# Fitting a minibinder to steroid Delta-isomerase

How do you cover exposed tryptophans and aliphatic side chains while satisfying the amides and carboxylates around them? That was the problem this site on Pseudomonas putida steroid Delta-isomerase posed for a 94-residue minibinder. All structures and binding outcomes here are predictions, with no affinity measurements behind them.

The target sequence: MNLPTAQEVQGLMARYIELVDVGDIEAIVQMYADDATVEDPFGQPPIHGREQIAAFYRQGLGGGKVRACLTGPVRASHNGCGAMPFRVEMVWNGQPCALDVIDVMRFDEHGRIQTMQAYWSEVNLSVREPQ

The starting binder: MEEFDEENASPLHEALAKVIIKKLVKQLAKSKHKEIKEIAKELKELFKGDVSSKKYLRMFKVVMKFSDKSAFDLLSMSPEEQLKALKEMLKIAQ

In silico complex, binder last:
């Protein structure tokens, strides 16, 4: 694939969310360029390269208890970039938790994710207290 | 909770610990037990400042020593256990 069109960016980013939802870490990593960077959350030092990216997703998704879905349409540019709102749901510390995120991605000329920036902080987390 | 190494904890786990600890301390600040209430209120004030995400994870680990399944189990424990956990958290937060 060349640099993705805006429609292709929409499809790729929706596919990424589907892979996060099912926890297919190998497939997620294959969406990234070999030298890609991830800033998650944005403002933290980036991780670099598929090895570090794989470790990151194993740490986050390896338990198999994470669900993800888009909460609005993927916004895509004409220059191989996109931004999307989505929600991640998990159980942690015995509590239902949710995170609202915006991912911003830039794709390379091979249709792989070159940079990913996830916008969130604790203000976007909800933790359901037991009653 | 021993699976969460302080130096290798993910940003998500640190953020979750922060949210849980803040909620837990907020509830303990409503305690009828005077000393529990006062220490919890002191922690609430410290949390307005520059308490690092790593410190929240350390406080979370302390709470899990008293809890069986959830950090929120502390709310159902004896005042003595609640007070001990709060004092340890205060040492970390300072």
């Amino acid at each position: 694939m060349n640099l993705p069109t805006a429609q292709e960016v929409q499809g790729l980013m929706a596919r990424y969310i589907e892979l996060v939802d099912v926890g297919d870490i190998e497939a997620i990593v294959q969406m990234y360029a070999d030298d890609a960077t991830v800033e998650d959350p944005f403002g933290q030092p980036p991780i670099h390269g598929r090895e570090q990216i794989a470790a990151f997703y194993r740490q986050g998704l390896g338990g198999g208890k994470v669900r993800a879905c888009l909460t609005g349409p993927v916004r895509a540019s004409h220059n191989g970039c996109g931004a999307m709102p989505f929600r991640v749901e998990m159980v942690w510390n015995g509590q239902p938790c949710a995170l609202d995120v915006i991912d911003v991605m830039r794709f390379d000329e091979h249709g792989r994710i070159q940079t990913m920036q996830a916008y969130w902080s604790e203000v976007n987390l909800s933790v359901r207290e037991p009653q | 909770m021993e699976e969460f190494d302080e130096e290798n904890a993910s940003p998500l786990h640190e953020a979750l610990a922060k949210v849980i600890i803040k909620k837990l301390v907020k509830q303990l600040a409503k305690s009828k037990h005077k000393e529990i209430k006062e220490i919890a209120k002191e922690l609430k004030e410290l949390f307005k400042g520059d308490v690092s995400s790593k410190k929240y994870l350390r406080m979370f680990k302390v709470v899990m020593k008293f809890s069986d399944k959830s950090a929120f189990d502390l709310l159902s424990m004896s005042p003595e256990e609640q007070l001990k956990a709060l004092k340890e958290m205060l040492k970390i937060a300072q």

The binder's helix 1 lay across target Trp92, Trp120 and their neighbors, flanked by the N-terminal loop and helices 3 and 4. Each mutant was compared with its parent, the best design up to that point.

## The N-terminal loop and the surroundings of target Trp92

In F4I+S76D, binder Phe4 had rested against target Trp92, while Ser76, in helix 4, had no lasting target contact. Predicted binding was essentially unchanged, and the parent stayed. Ile4 still met Trp92, suggesting that this contact did not require an aromatic ring.

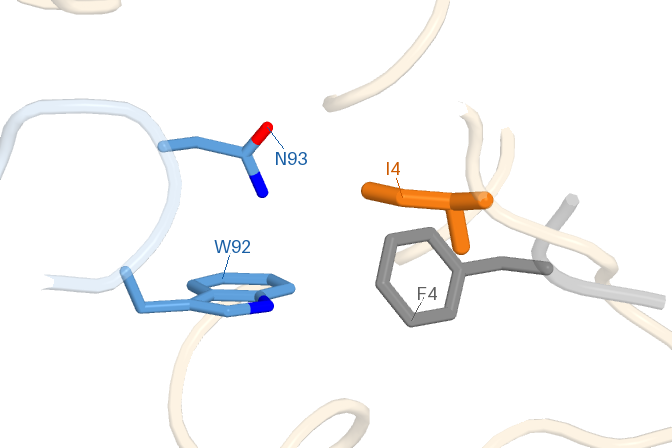
F4I beside target Trp92 and Asn93, with the old side chain gray, the new one orange and target residues blue. Dashes in these pictures mark polar contacts in a single prediction; the discussion ignores those that don't recur across predictions.

S10T added a methyl group to a loop serine touching target Gln59. The mutant was neither a better nor a poorer predicted binder and was set aside. Thr10 kept the same partner, and small gains and losses elsewhere may have canceled.

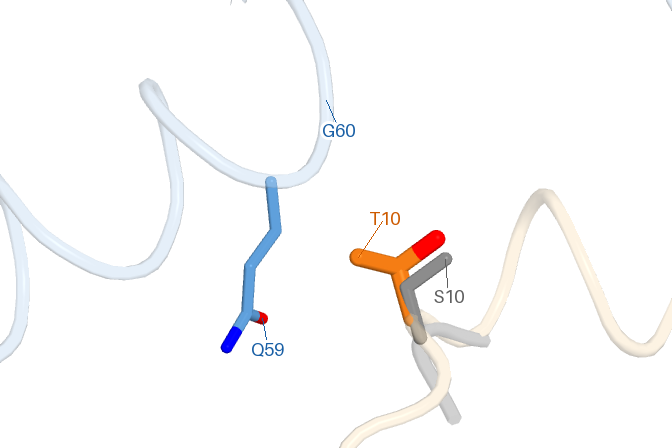
S10T beside target Gln59 and Gly60.

H13E+F60M+A71P altered three helices. Binder His13, in helix 1, had touched target Trp92; Phe60, in helix 3, had touched Trp92 and Asn93; and the backbone of Ala71, in helix 4, had hydrogen-bonded to Asn93. This was a far better predicted binder, and it became the parent.

Glu13 now both lay against Trp92 and hydrogen-bonded to it. Met60 kept both partners, while Pro71 exchanged the backbone bond for contact with target Gln95. A carboxylate is a good acceptor for tryptophan's ring NH, which may explain part of the gain, but no mutation was tested alone.

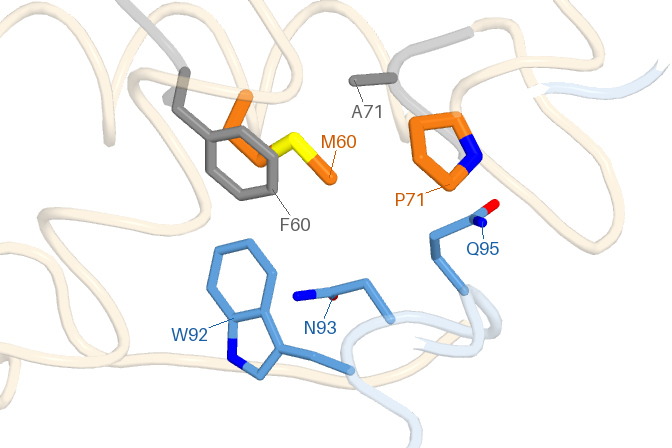
F60M+A71P with target Trp92, Asn93 and Gln95.

## The hydrophobic center and its rim

In F4L+F72H, binder Phe4 had contacted target Trp92 and Asn93, while Phe72, in helix 4, had spanned target Gln95, Val127, Glu129 and Pro130. The pair was predicted to destabilize the complex and was dropped. Leu4 retained only Trp92, and His72 only Glu129 and Pro130, so the smaller side chains probably covered the rim less well.

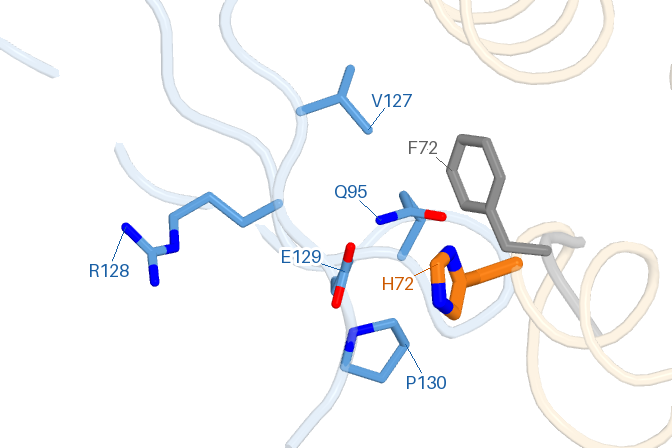
F72H with target Gln95 and Val127 through Pro130.

L12K+M64Y replaced a helix 1 leucine nestled against target Met90 and Trp120, and a helix 3 methionine touching target Asn93. The result was a much poorer predicted binder, so the parent remained. Yet Lys12 additionally reached target Leu99, and Tyr64 added a hydrogen bond to the Asn93 backbone. The likely trouble was burying lysine's charge among nonpolar groups, a cost that extra contacts need not repay, although Tyr64 may have contributed.

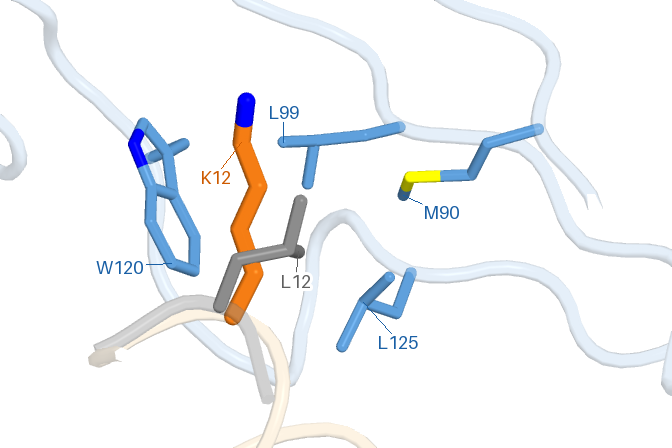
L12K among target Met90, Leu99, Trp120 and Leu125.

E13K+F72Y changed the glutamate bonded to target Trp92 and the phenylalanine spanning target Gln95, Val127, Glu129 and Pro130. A poorer predicted binder emerged and was discarded. Lys13 still touched Trp92 but hydrogen-bonded to the backbone of target Gln59 instead. Tyr72 lost Val127 and bonded to the backbone of target Arg128. Lysine cannot accept tryptophan's hydrogen bond, and the new bonds apparently did not compensate.

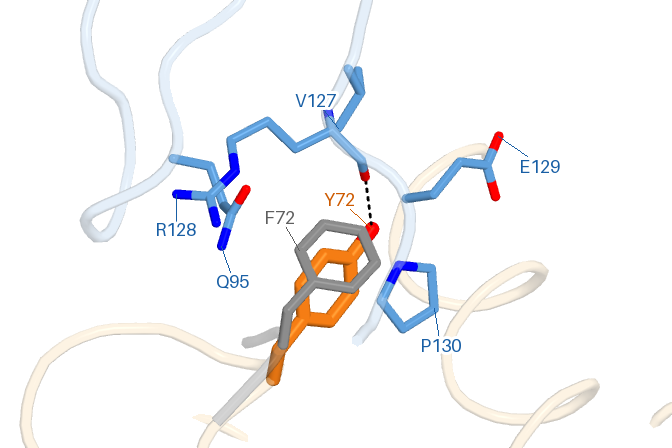
F72Y with target Gln95 and Val127 through Pro130.

D68G removed the side chain of a loop aspartate that had no persistent target contact. It was predicted to stabilize the complex slightly, and this mutant became the parent. Gly68 had no regular partner either, so contacts did not explain the gain. Greater backbone freedom was one possibility.

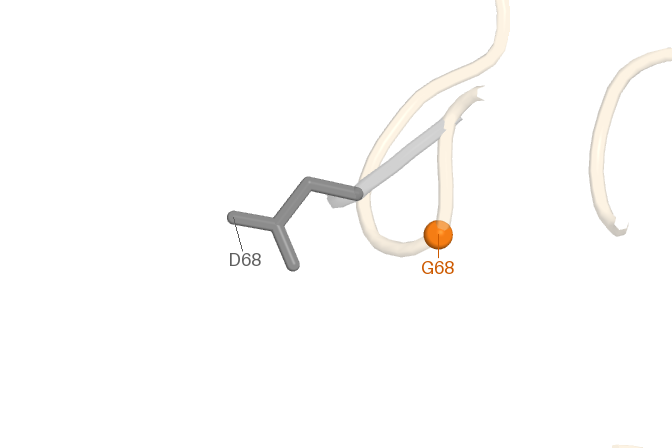
D68G, with no target residue close enough to draw.

In L16V+S76T, binder Leu16, in helix 1, had sat among target Trp92, Cys97 and Leu125, whereas Ser76 had no steady partner. These mutations were predicted to destabilize the complex greatly and were left behind. Val16 touched the same residues, but nearby, binder Glu13 no longer lay against Trp92, nor Ala15 against target Glu122. Short, beta-branched valine suits helices less well than leucine and may have disturbed the seating of helix 1. Thr76 could have imposed a similar cost on helix 4.

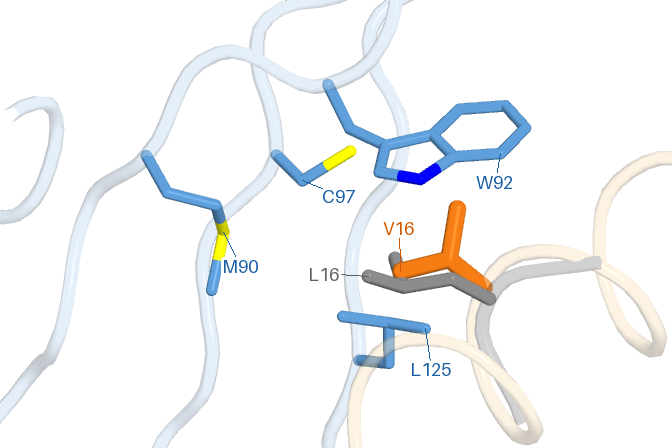
L16V among target Met90, Trp92, Cys97 and Leu125.

Next came E3N+Q27L+F72L. Binder Glu3, in the N-terminal loop, had touched target Asn93 and hydrogen-bonded to its backbone. Gln27, in helix 1, had grazed target Glu129, and Phe72 had covered its stretch of rim. Predicted stability hardly moved, and the parent was retained. Asn3 disengaged, Leu27 settled against Glu129, and Leu72 kept target Gln95 and Pro130. Gains perhaps balanced losses.

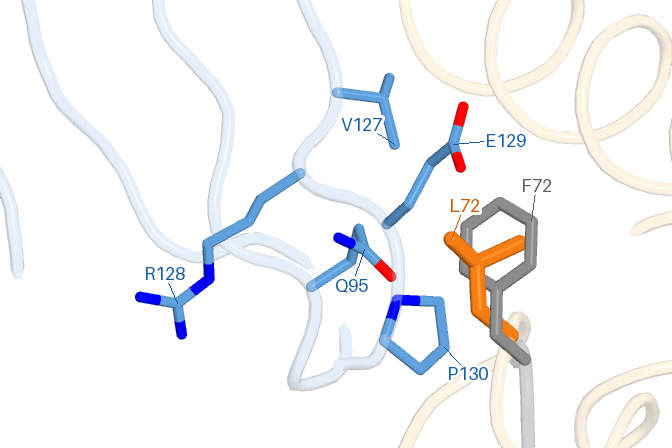
F72L with target Gln95 and Val127 through Pro130.

In S10T+L16Q+F72L, binder Ser10 had only brushed target Gln59, Leu16 had contacted target Trp92, Cys97 and Leu125, and Phe72 had again lain along the rim. This was a comparable predicted binder and was not carried forward. Thr10 met Gln59 more fully, Gln16 kept Trp92 and Leu125, and Leu72 held only target Gln95. Glutamine is polar, but it is longer than valine and more comfortable in a helix. Shape may therefore have mattered more than hydrophobicity at position 16, though the accompanying mutations clouded the comparison.

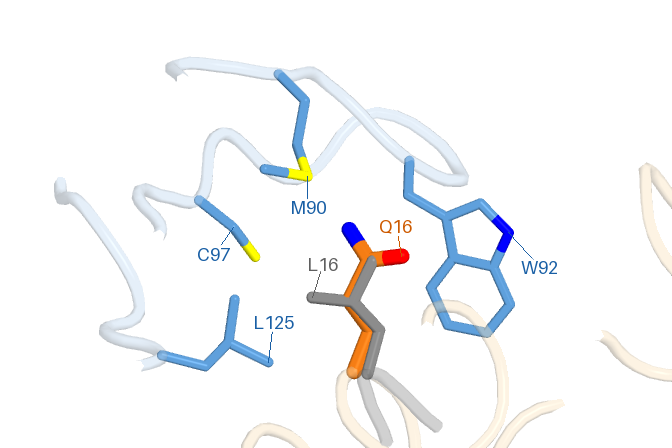
L16Q among target Met90, Trp92, Cys97 and Leu125.

## The target's turn from Trp92 to Gln95

E3N+E13Q+S70A changed three hydrogen-bonding binder residues: Glu3 had bonded to the target's Asn93 backbone, Glu13 to its Trp92, and loop residue Ser70 to its Gln95. The combination was predicted to destabilize the complex and was dropped. None of the replacements kept its bond, although Gln13 still touched Trp92 and Ala70 skimmed target Asn93 and Gly94. Binder Glu2 picked up bonds to Trp92 and Asn93, apparently without making up the difference.

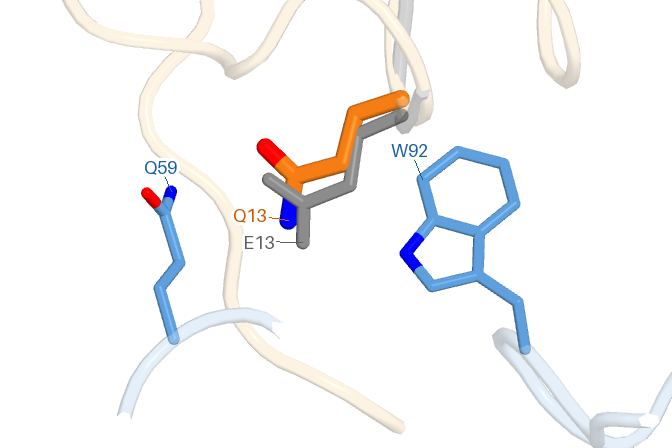
E13Q beside target Gln59 and Trp92.

S70T changed only the serine bonded to target Gln95. The complex was predicted to be about as stable as before, so the parent stayed. Thr70 lost that bond and leaned on target Gly94, suggesting that the bond was dispensable or easily replaced.

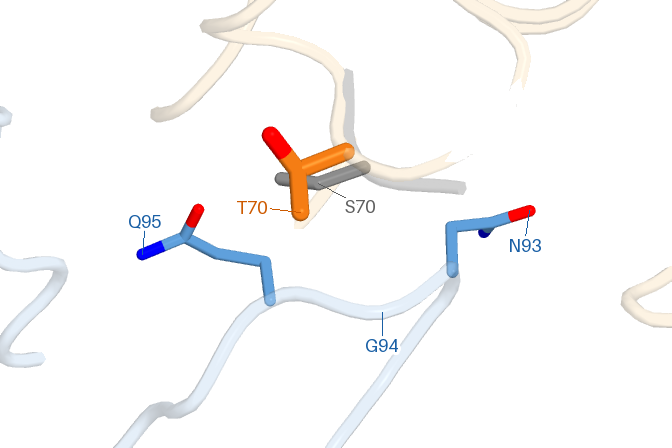
S70T beside target Asn93, Gly94 and Gln95.

In F4Y+E13L+K18H, binder Phe4 had touched target Trp92 and Asn93, Glu13 had bonded to Trp92, and Lys18, in helix 1, had formed a salt bridge with target Glu122. As a predicted binder, the mutant was far poorer and went no further. Tyr4 kept only Trp92, Leu13 touched it without a hydrogen bond, and His18 met Glu122 without a salt bridge. Losing both polar interactions probably hurt, though their shares could not be separated.

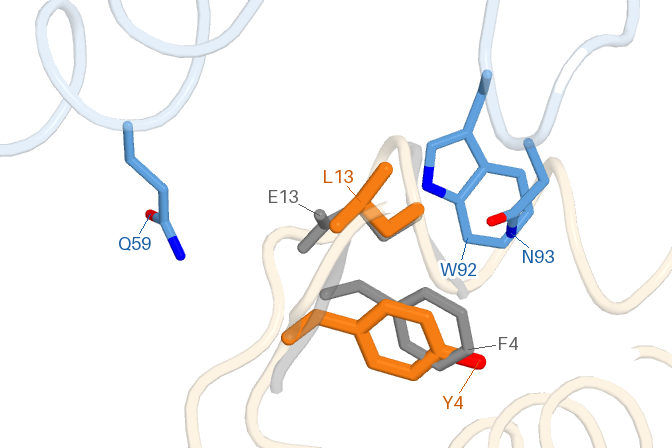
F4Y+E13L with target Gln59, Trp92 and Asn93.

F4I+S70G replaced the loop phenylalanine against target Trp92 and Asn93 and the serine bonded to target Gln95. Together they were predicted to stabilize the complex, and both were kept. Ile4 preserved both contacts, while Gly70 gave up the bond and merely grazed Asn93, so the contacts offered no clear explanation. F4I had made little difference alongside S76D in an earlier parent. Glycine may have eased the loop preceding binder Pro71, but neither mutation was isolated.

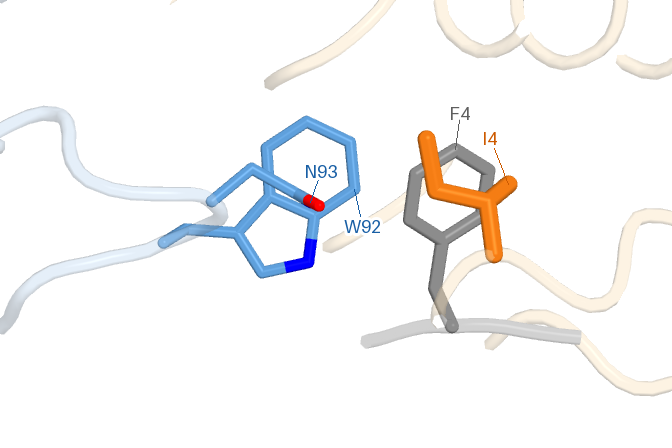
F4I beside target Trp92 and Asn93.

## The whole interface

The best design overall carried F4I+H13E+F60M+D68G+S70G+A71P. It was a far better predicted binder than the starting design, with a confidently modeled interface.

Its sequence: MEEIDEENASPLEEALAKVIIKKLVKQLAKSKHKEIKEIAKELKELFKGDVSSKKYLRMMKVVMKFSGKGPFDLLSMSPEEQLKALKEMLKIAQ

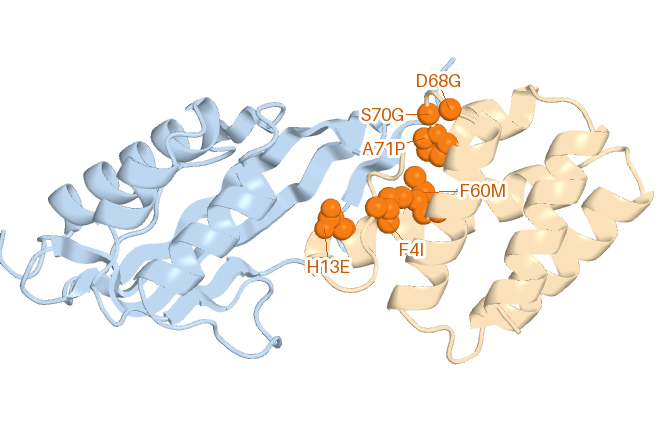
The final complex, with the target pale blue, the binder pale orange and side chains that differ from the start as orange spheres.

So what did this target want? The predictions favored surrounding its Trp92 with nonpolar side chains, here binder Ile4, Leu16, Ala17, Ile20, Leu57 and Met60, together with a hydrogen-bond acceptor, Glu13. Every mutant that replaced this glutamate was a poorer predicted binder, although each carried other mutations.

Along helix 1, they favored nonpolar Pro11, Leu12 and Ala15 against target Trp120, Val19 and Ile20 against target Val127, and a positive Lys18 opposite target Glu122. At the rim, binder Pro71 and Phe72 covered target Gln95. Leucine was tolerated at position 72, whereas histidine and tyrosine appeared only in poorer predicted binders. Glycine suited binder loop positions 68 and 70 despite making little or no contact.

The predictions argued against burying a charge at binder position 12, placing a short, beta-branched residue at 16, or surrendering the polar interactions at 13 and 18. Each warning came from combined mutations, so each remained an inference.